Substitutions in a nanobody modelled against phosphocarrier protein HPr

The target is the phosphocarrier protein HPr from the Terrabacteria group.

Target sequence: MLSQEVVIRNRSGLHARPAACFVEEAKRFQCDLSIDLEGRKGNCKSVISLLKLGINAGATVRIEAAGCDEEAALSGLIAVLNRLTANEGES

Starting nanobody, numbered sequentially along the chain: EVQLLESGGGEVQPGGSLRLSCAASGFTFSSSYMSWYRQAPGKQREWVSTIDPDGSTHYAESVKGRFTISRDNAKNTLYLQMSSLRAEDTAVYYCAKFDMYYDMTPSNIIDYWGQGTLVTVKP

Predicted structure:
Amino acid sequence: MLSQEVVIRNRSGLHARPAACFVEEAKRFQCDLSIDLEGRKGNCKSVISLLKLGINAGATVRIEAAGCDEEAALSGLIAVLNRLTANEGES
Amino acid sequence: EVQLLESGGGEVQPGGSLRLSCAASGFTFSSSYMSWYRQAPGKQREWVSTIDPDGSTHYAESVKGRFTISRDNAKNTLYLQMSSLRAEDTAVYYCAKFDMYYDMTPSNIIDYWGQGTLVTVKP
């Protein structure tokens, strides 16, 4: 199992299209992927789970990956978050 | 060209009801996730509700039991029936769409939001 804290920096946070992009990347991997916001956990492979968390710009989340491709999954998700910030900007 | 146009906002007394509409065009409405968001003055945008392409509905805890999301695929229209309105529901309400198949190229990272419709619940 791997975990990493990351700050959500894109202007929209993980809502609407940014949330869909994050979930689509997560679905490419076989491992279990969870995201924690202030002790509330969500499933990175479920867009509704992310929307219910309410992950806004500036939030610190912990992403946990457990499985055969956990390293690739964690790296992929962080890369998506970086691309969302580059394309949408910080707020 | 994707277009989303909200309507139905207005002023209402506490405990009152309003029905918001979102007219959609420029995409396959029936295959998209459709959502309502709201933004109160000085606050960040907040998720309210989502309806899946298969018709499954989902709500933020703050509105569950009071708001009902629905869609009319023949009219390409999304609805939000709001009941038991409270002062804290005062916000600009936005219609949003997303699909699970868009890639991450810069030209495809475009927010698909409406312009918003103002709901004011009088104190």

All structures and outcomes here are computed, so each verdict reflects a predicted interface rather than a measured affinity.

Variant 1. The binder's CDR3 takes N to E at position 108 and I to L at 110. The N108 backbone hydrogen-bonds to target R17, which I110 only grazes. Predicted binding is reduced, and the starting design remains the reference. E108 keeps the backbone bond, L110 has no steady contact, and binder W47 gains packing on target I48. These small shifts do not explain the decline.

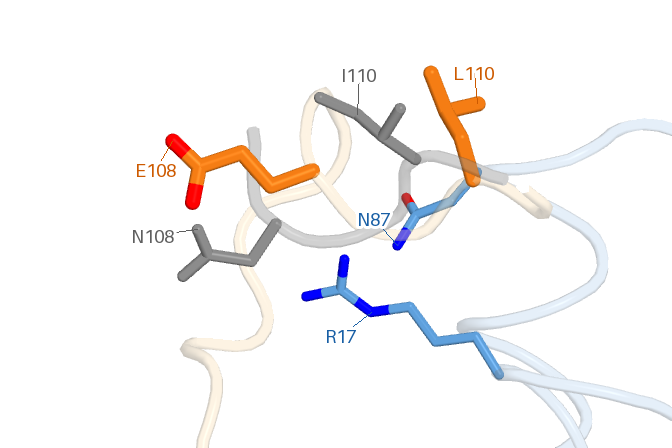
N to E at 108 and I to L at 110, with old side chains gray, new ones orange, and target R17 and N87 blue. Throughout, dashed lines are the polar contacts of just the one model drawn; the text counts only contacts that most of the models share.

Variant 2. The substitutions are F to V at position 29 in CDR1, and Y to P at 102 and I to L at 110 in CDR3. Of the old residues, only I110 reaches HPr, brushing R17. The modelled interface improves, making this the reference. The L110 backbone now bonds to target R17, and P102 grazes target E24. Binder M104 trades target R83 for A20 and E24, while binder P106 takes up R83. Proline may reshape the loop, but no substitution is isolated.

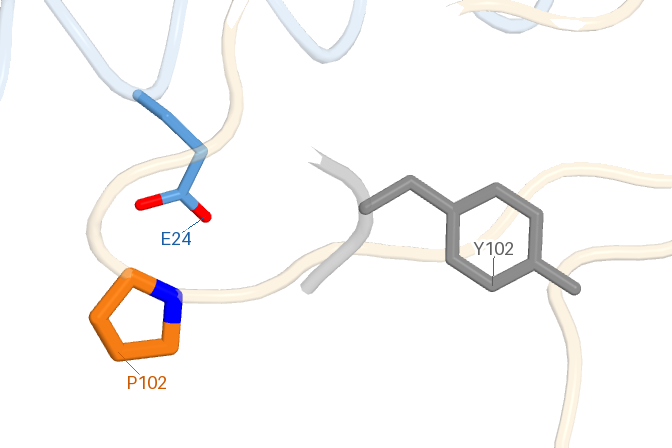
Y to P at 102 near target E24, with the old binder laid onto the new pose.

Variant 3. P to A at position 106 accompanies N to E at 108. P106 rests on target C21, R83 and L84, its backbone bonded to N87, while the N108 backbone bonds to target R17. The predicted effect is positive, and both substitutions carry forward. A106 keeps those partners except C21, E108 only skims target R17 and N87, and binder L110 loses its backbone bond. The contacts offer no clear reason for the gain.

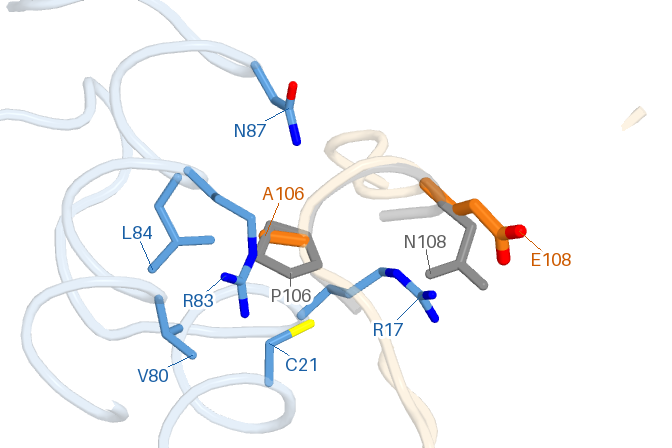
P to A at 106 and N to E at 108, with target R17, C21, R83, L84 and N87.

Variant 4. CDR3 receives F to A at position 98, Y to W at 101 and I to D at 109. F98 covers target A16, A20, V47 and L51, Y101 hydrogen-bonds to target R17, and I109 grazes target E88. The variant is far inferior by the score. A98 reaches only A16, W101 loses the bond, and D109 brushes target N87. Binder M100 and M104 also lose packing. Removing the phenyl ring plausibly leaves a hydrophobic gap, though the other substitutions may contribute.

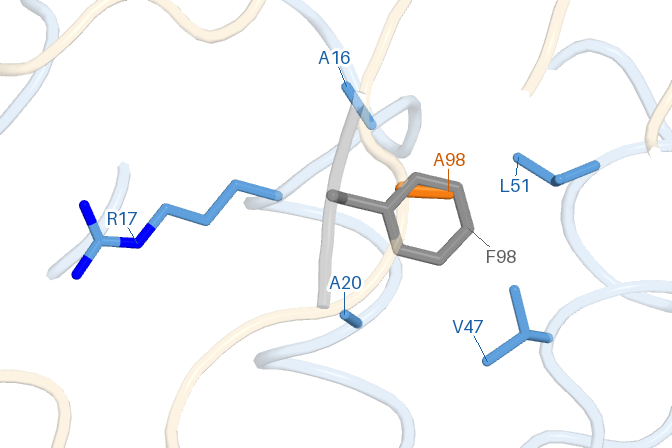
F to A at 98, with target A16, A20, V47 and L51.

Variant 5. Here E to G at position 108 is paired with D to E at 111. E108 lightly touches target R17 and N87, and D111 hydrogen-bonds to target S12, close to the like charge of target E88. Predicted binding is sharply reduced. The binder cannot be placed reliably, so there are no new contacts to read. Glycine might loosen the loop, or the longer acid might worsen the repulsion.

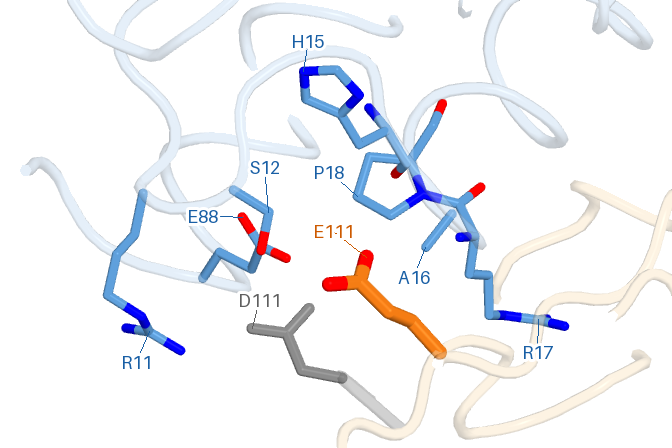
D to E at 111, laid onto the reference pose, with target S12, R17 and E88.

Variant 6. Two aromatics change, Y to M at position 33 in CDR1 and F to M at 98. Both lie against target V47, with F98 also covering target A16, A20 and L51. The pair is predicted to be strongly deleterious. M33 keeps V47, but M98 holds only A16 and L51, and binder M100 and M104 again lose packing. This suggests that a flexible hydrophobic chain cannot stand in for the broad ring at 98.

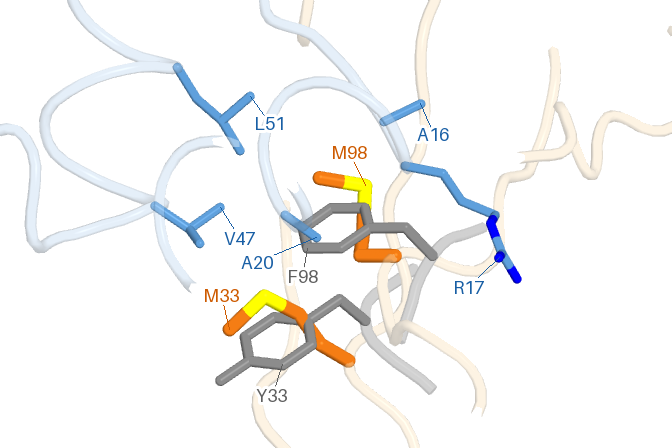
F to M at 98 and Y to M at 33, with target A16, A20, V47 and L51.

Variant 7. This combines Y to S at position 101 with I to V at 109. Y101 bonds to target R17, while I109 scarcely reaches target E88. The modelled interface deteriorates markedly. V109 packs against target P18, C21, L84 and E88, and binder L110 regains its backbone bond. However, S101 only grazes target E24, which binder M104 no longer packs against. Serine is probably too short to replace tyrosine's bond, and the added contacts do not compensate.

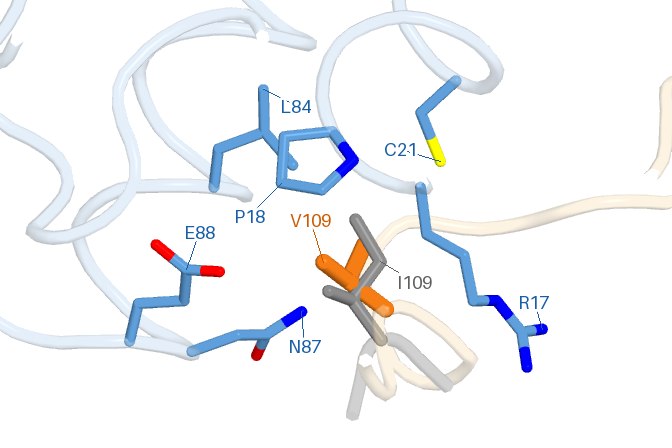
I to V at 109, with target P18, C21, L84 and E88.

Variant 8. Three neighbours change: D to N at position 99, M to L at 100 and Y to S at 101. D99 brushes target A20, M100 spans target A20, V23, E24 and V47, and Y101 bonds to target R17. The predicted effect is strongly negative. N99 behaves as before, but L100 retains only A20 and S101 loses the bond. Branched leucine may lack methionine's reach across these helices, although the serine confounds that reading.

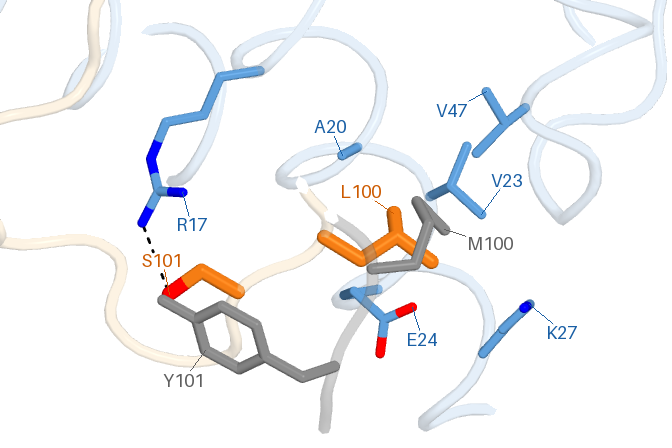
M to L at 100 and Y to S at 101, with target R17, A20, V23, E24 and V47.

Variant 9. Y to R at position 59 in CDR2 comes with F to Y at 98. Y59 skims target K52, and F98 occupies the hydrophobic patch around target A20 and L51. By the score, this is much inferior to the reference. No dependable binding geometry emerges. A buried hydroxyl at 98 could be costly, as could an arginine near the target's lysine.

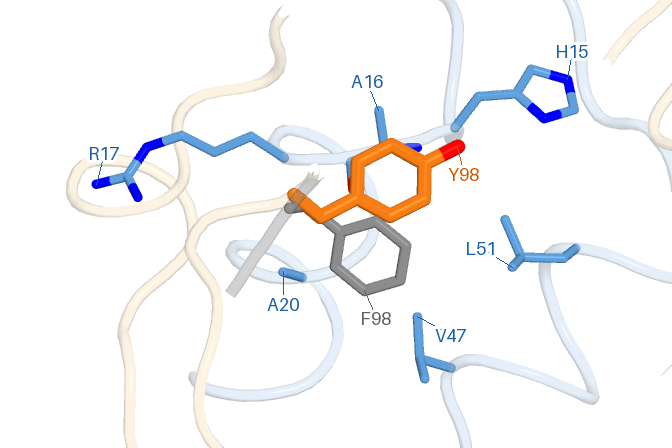
F to Y at 98, laid onto the reference pose, with target A16, A20, V47 and L51.

Variant 10. The substitutions are D to G at position 52 in CDR2, Y to R at 101 and L to K at 110. D52 grazes target I48, while Y101 bonds to target R17 and L110 just touches it. The combination is predicted to be deleterious. G52 has no steady contact, R101 only brushes target E24, and the K110 backbone bonds to R17. Losing tyrosine's bond and adding positive charge near that arginine are both plausible costs.

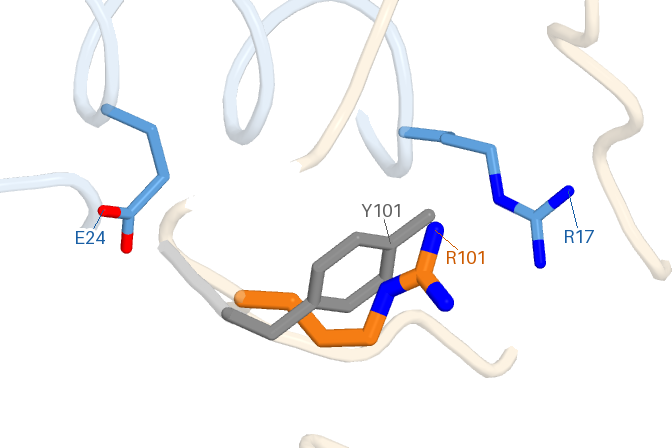
Y to R at 101, with target R17 and E24.

Variant 11. CDR3 takes K to Y at position 97 and P to L at 102. K97 has no steady partner on HPr, and P102 lightly meets target E24. Predicted binding is reduced. Y97 both packs against and hydrogen-bonds to target R17, yet binder M104 loses its packing on E24. A shift in loop shape without the proline may outweigh the new contacts.

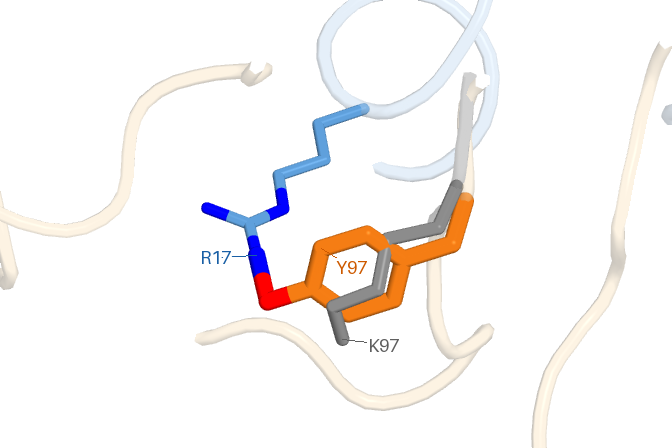
K to Y at 97, with target R17.

Variant 12. K to R at position 97 joins F to V at 98 and D to T at 111. K97 makes no lasting contact, F98 fills the hydrophobic patch, and D111 bonds to target S12. The modelled interface deteriorates greatly. R97 brings positive charge near target R17, V98 loses target A20 and V47, and T111 drops the S12 bond. Binder M100 and M104 shed contacts too. Repulsion and poorer packing probably compound each other.

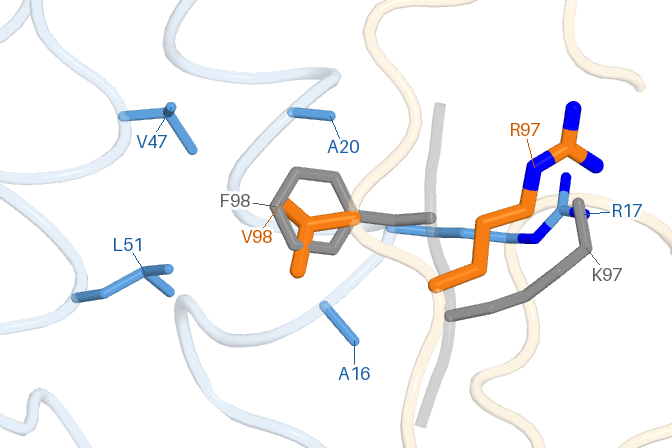
F to V at 98 and K to R at 97, with target A16, R17, A20, V47 and L51.

Variant 13. Next come F to E at position 98 and D to E at 111. F98 sits on target A16, A20, V47 and L51, and D111 bonds to target S12 near E88. The predicted effect is large and negative. The binder's placement is too uncertain to assign contacts. Burying a carboxylate on a nonpolar patch is a likely penalty, but E111 also appears in variant 5 and may share the blame.

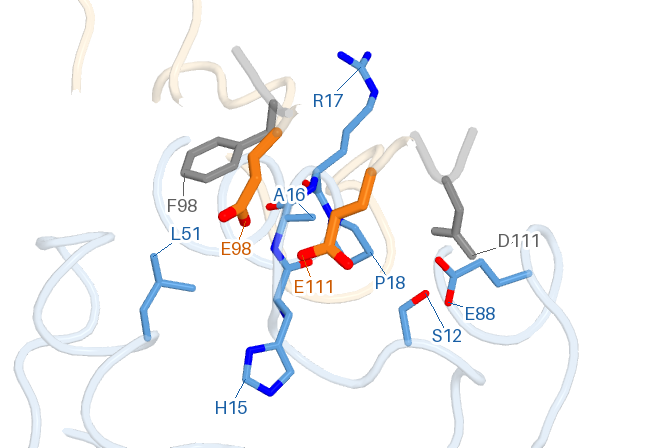
F to E at 98 and D to E at 111, laid onto the reference pose, with target S12, A16, L51 and E88.

Variant 14. This carries Y to S at position 101, I to V at 109 and L to F at 110. Y101 bonds to target R17, while I109 and L110 graze target E88 and R17, respectively. Predicted binding is greatly reduced. V109 packs against E88, F110 finds no steady partner, and S101 merely brushes target R17 and E24. As in variants 7 and 8, both tyrosine's bond and the packing of binder M104 on E24 disappear, suggesting a shared cause.

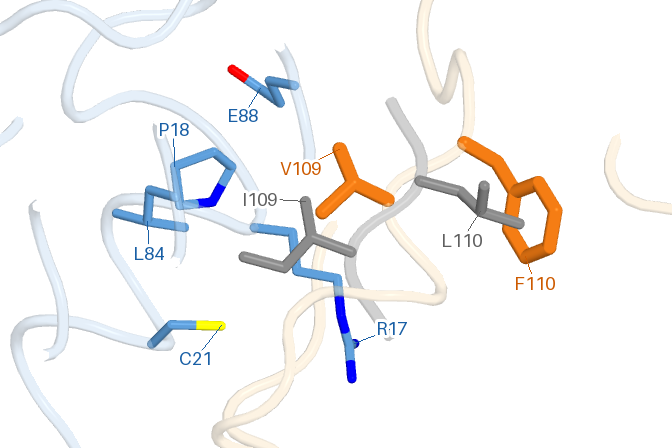
I to V at 109 and L to F at 110, with target R17, L84 and E88.

Variant 15. Y to R at position 59 is combined with D to P at 111. Y59 just reaches target K52, and D111 bonds to target S12. These substitutions are predicted to be highly deleterious. The model gives no trustworthy pose. Proline cannot supply aspartate's side-chain bond and may distort the base of CDR3, though R59, shared with variant 9, is also suspect.

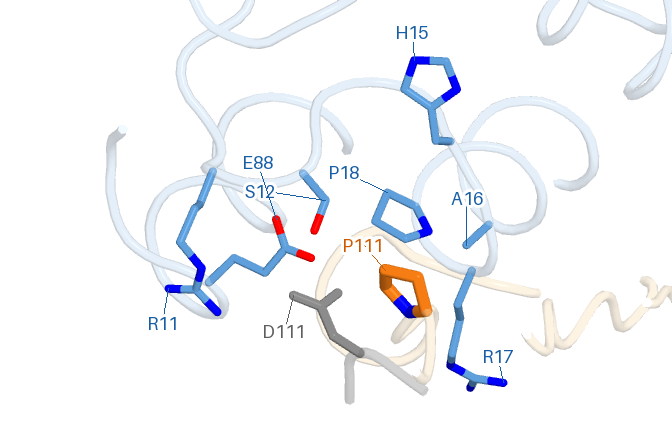
D to P at 111, laid onto the reference pose, with target S12, R17 and E88.

Variant 16. A to P at position 106 accompanies I to T at 109. A106 lies on target R83 and L84, its backbone bonded to N87, and I109 grazes target E88. The variant is superior by the score and becomes the reference. P106 keeps the packing without the bond, and T109 has no steady contact, so the contacts do not explain the gain. Since variant 3 improves while removing this proline, its value may depend on its neighbours.

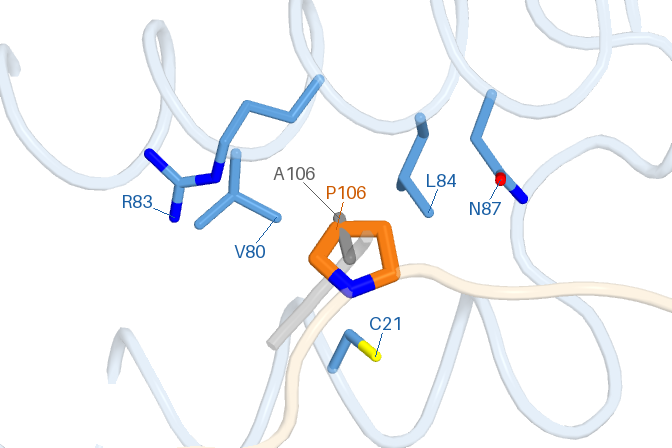
A to P at 106, with target C21, R83, L84 and N87.

Variant 16 is the best overall, with a confidently modelled interface and predicted binding far better than at the start. It differs from the starting nanobody in carrying V29, P102, E108, T109 and L110.

Final sequence: EVQLLESGGGEVQPGGSLRLSCAASGFTVSSSYMSWYRQAPGKQREWVSTIDPDGSTHYAESVKGRFTISRDNAKNTLYLQMSSLRAEDTAVYYCAKFDMYPDMTPSETLDYWGQGTLVTVKP

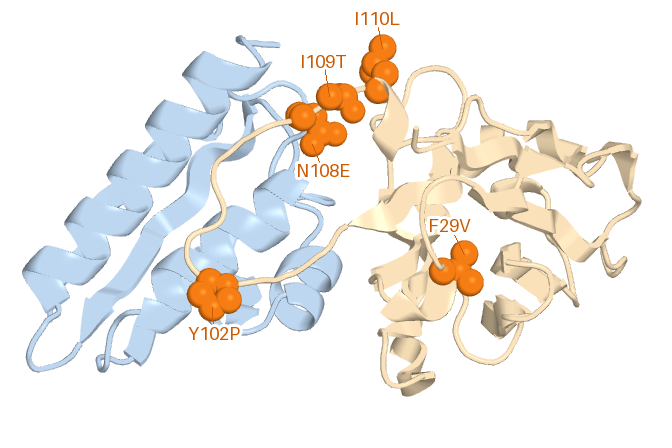
The final complex, with HPr pale blue, the binder pale orange and side chains that differ from the start as orange spheres.

Against HPr, the predictions favor a hydrophobic core in CDR3: phenylalanine at 98 over target A16, A20, V47 and L51, and a long, unbranched methionine at 100 across target A20, V23, E24 and V47. Beside these they favor tyrosine at 101, bonded to target R17, and aspartate at 111. Each preference is inferred from substitutions made in combination. Further along, binder M104 lies on the target helix from R17 to E24, the T105 backbone bonds to target R17, and a compact proline or alanine at 106 meets target R83 and L84.

Several binder residues that are never varied complete the modelled interface. Y37 and W113 engage the target loop at H15 and A16, Q44 meets target N56 and A57, W47 covers target L51 and K52, and T50 and H58 rest on target I48.

The predictions disfavor variants with a smaller, flexible or more polar residue at 98, leucine at 100, replacements at 101 or 111, or added positive charge near target R17 or K52. Extra contacts at binder positions 97 or 109 bring no net predicted benefit when the central CDR3 contacts are disturbed.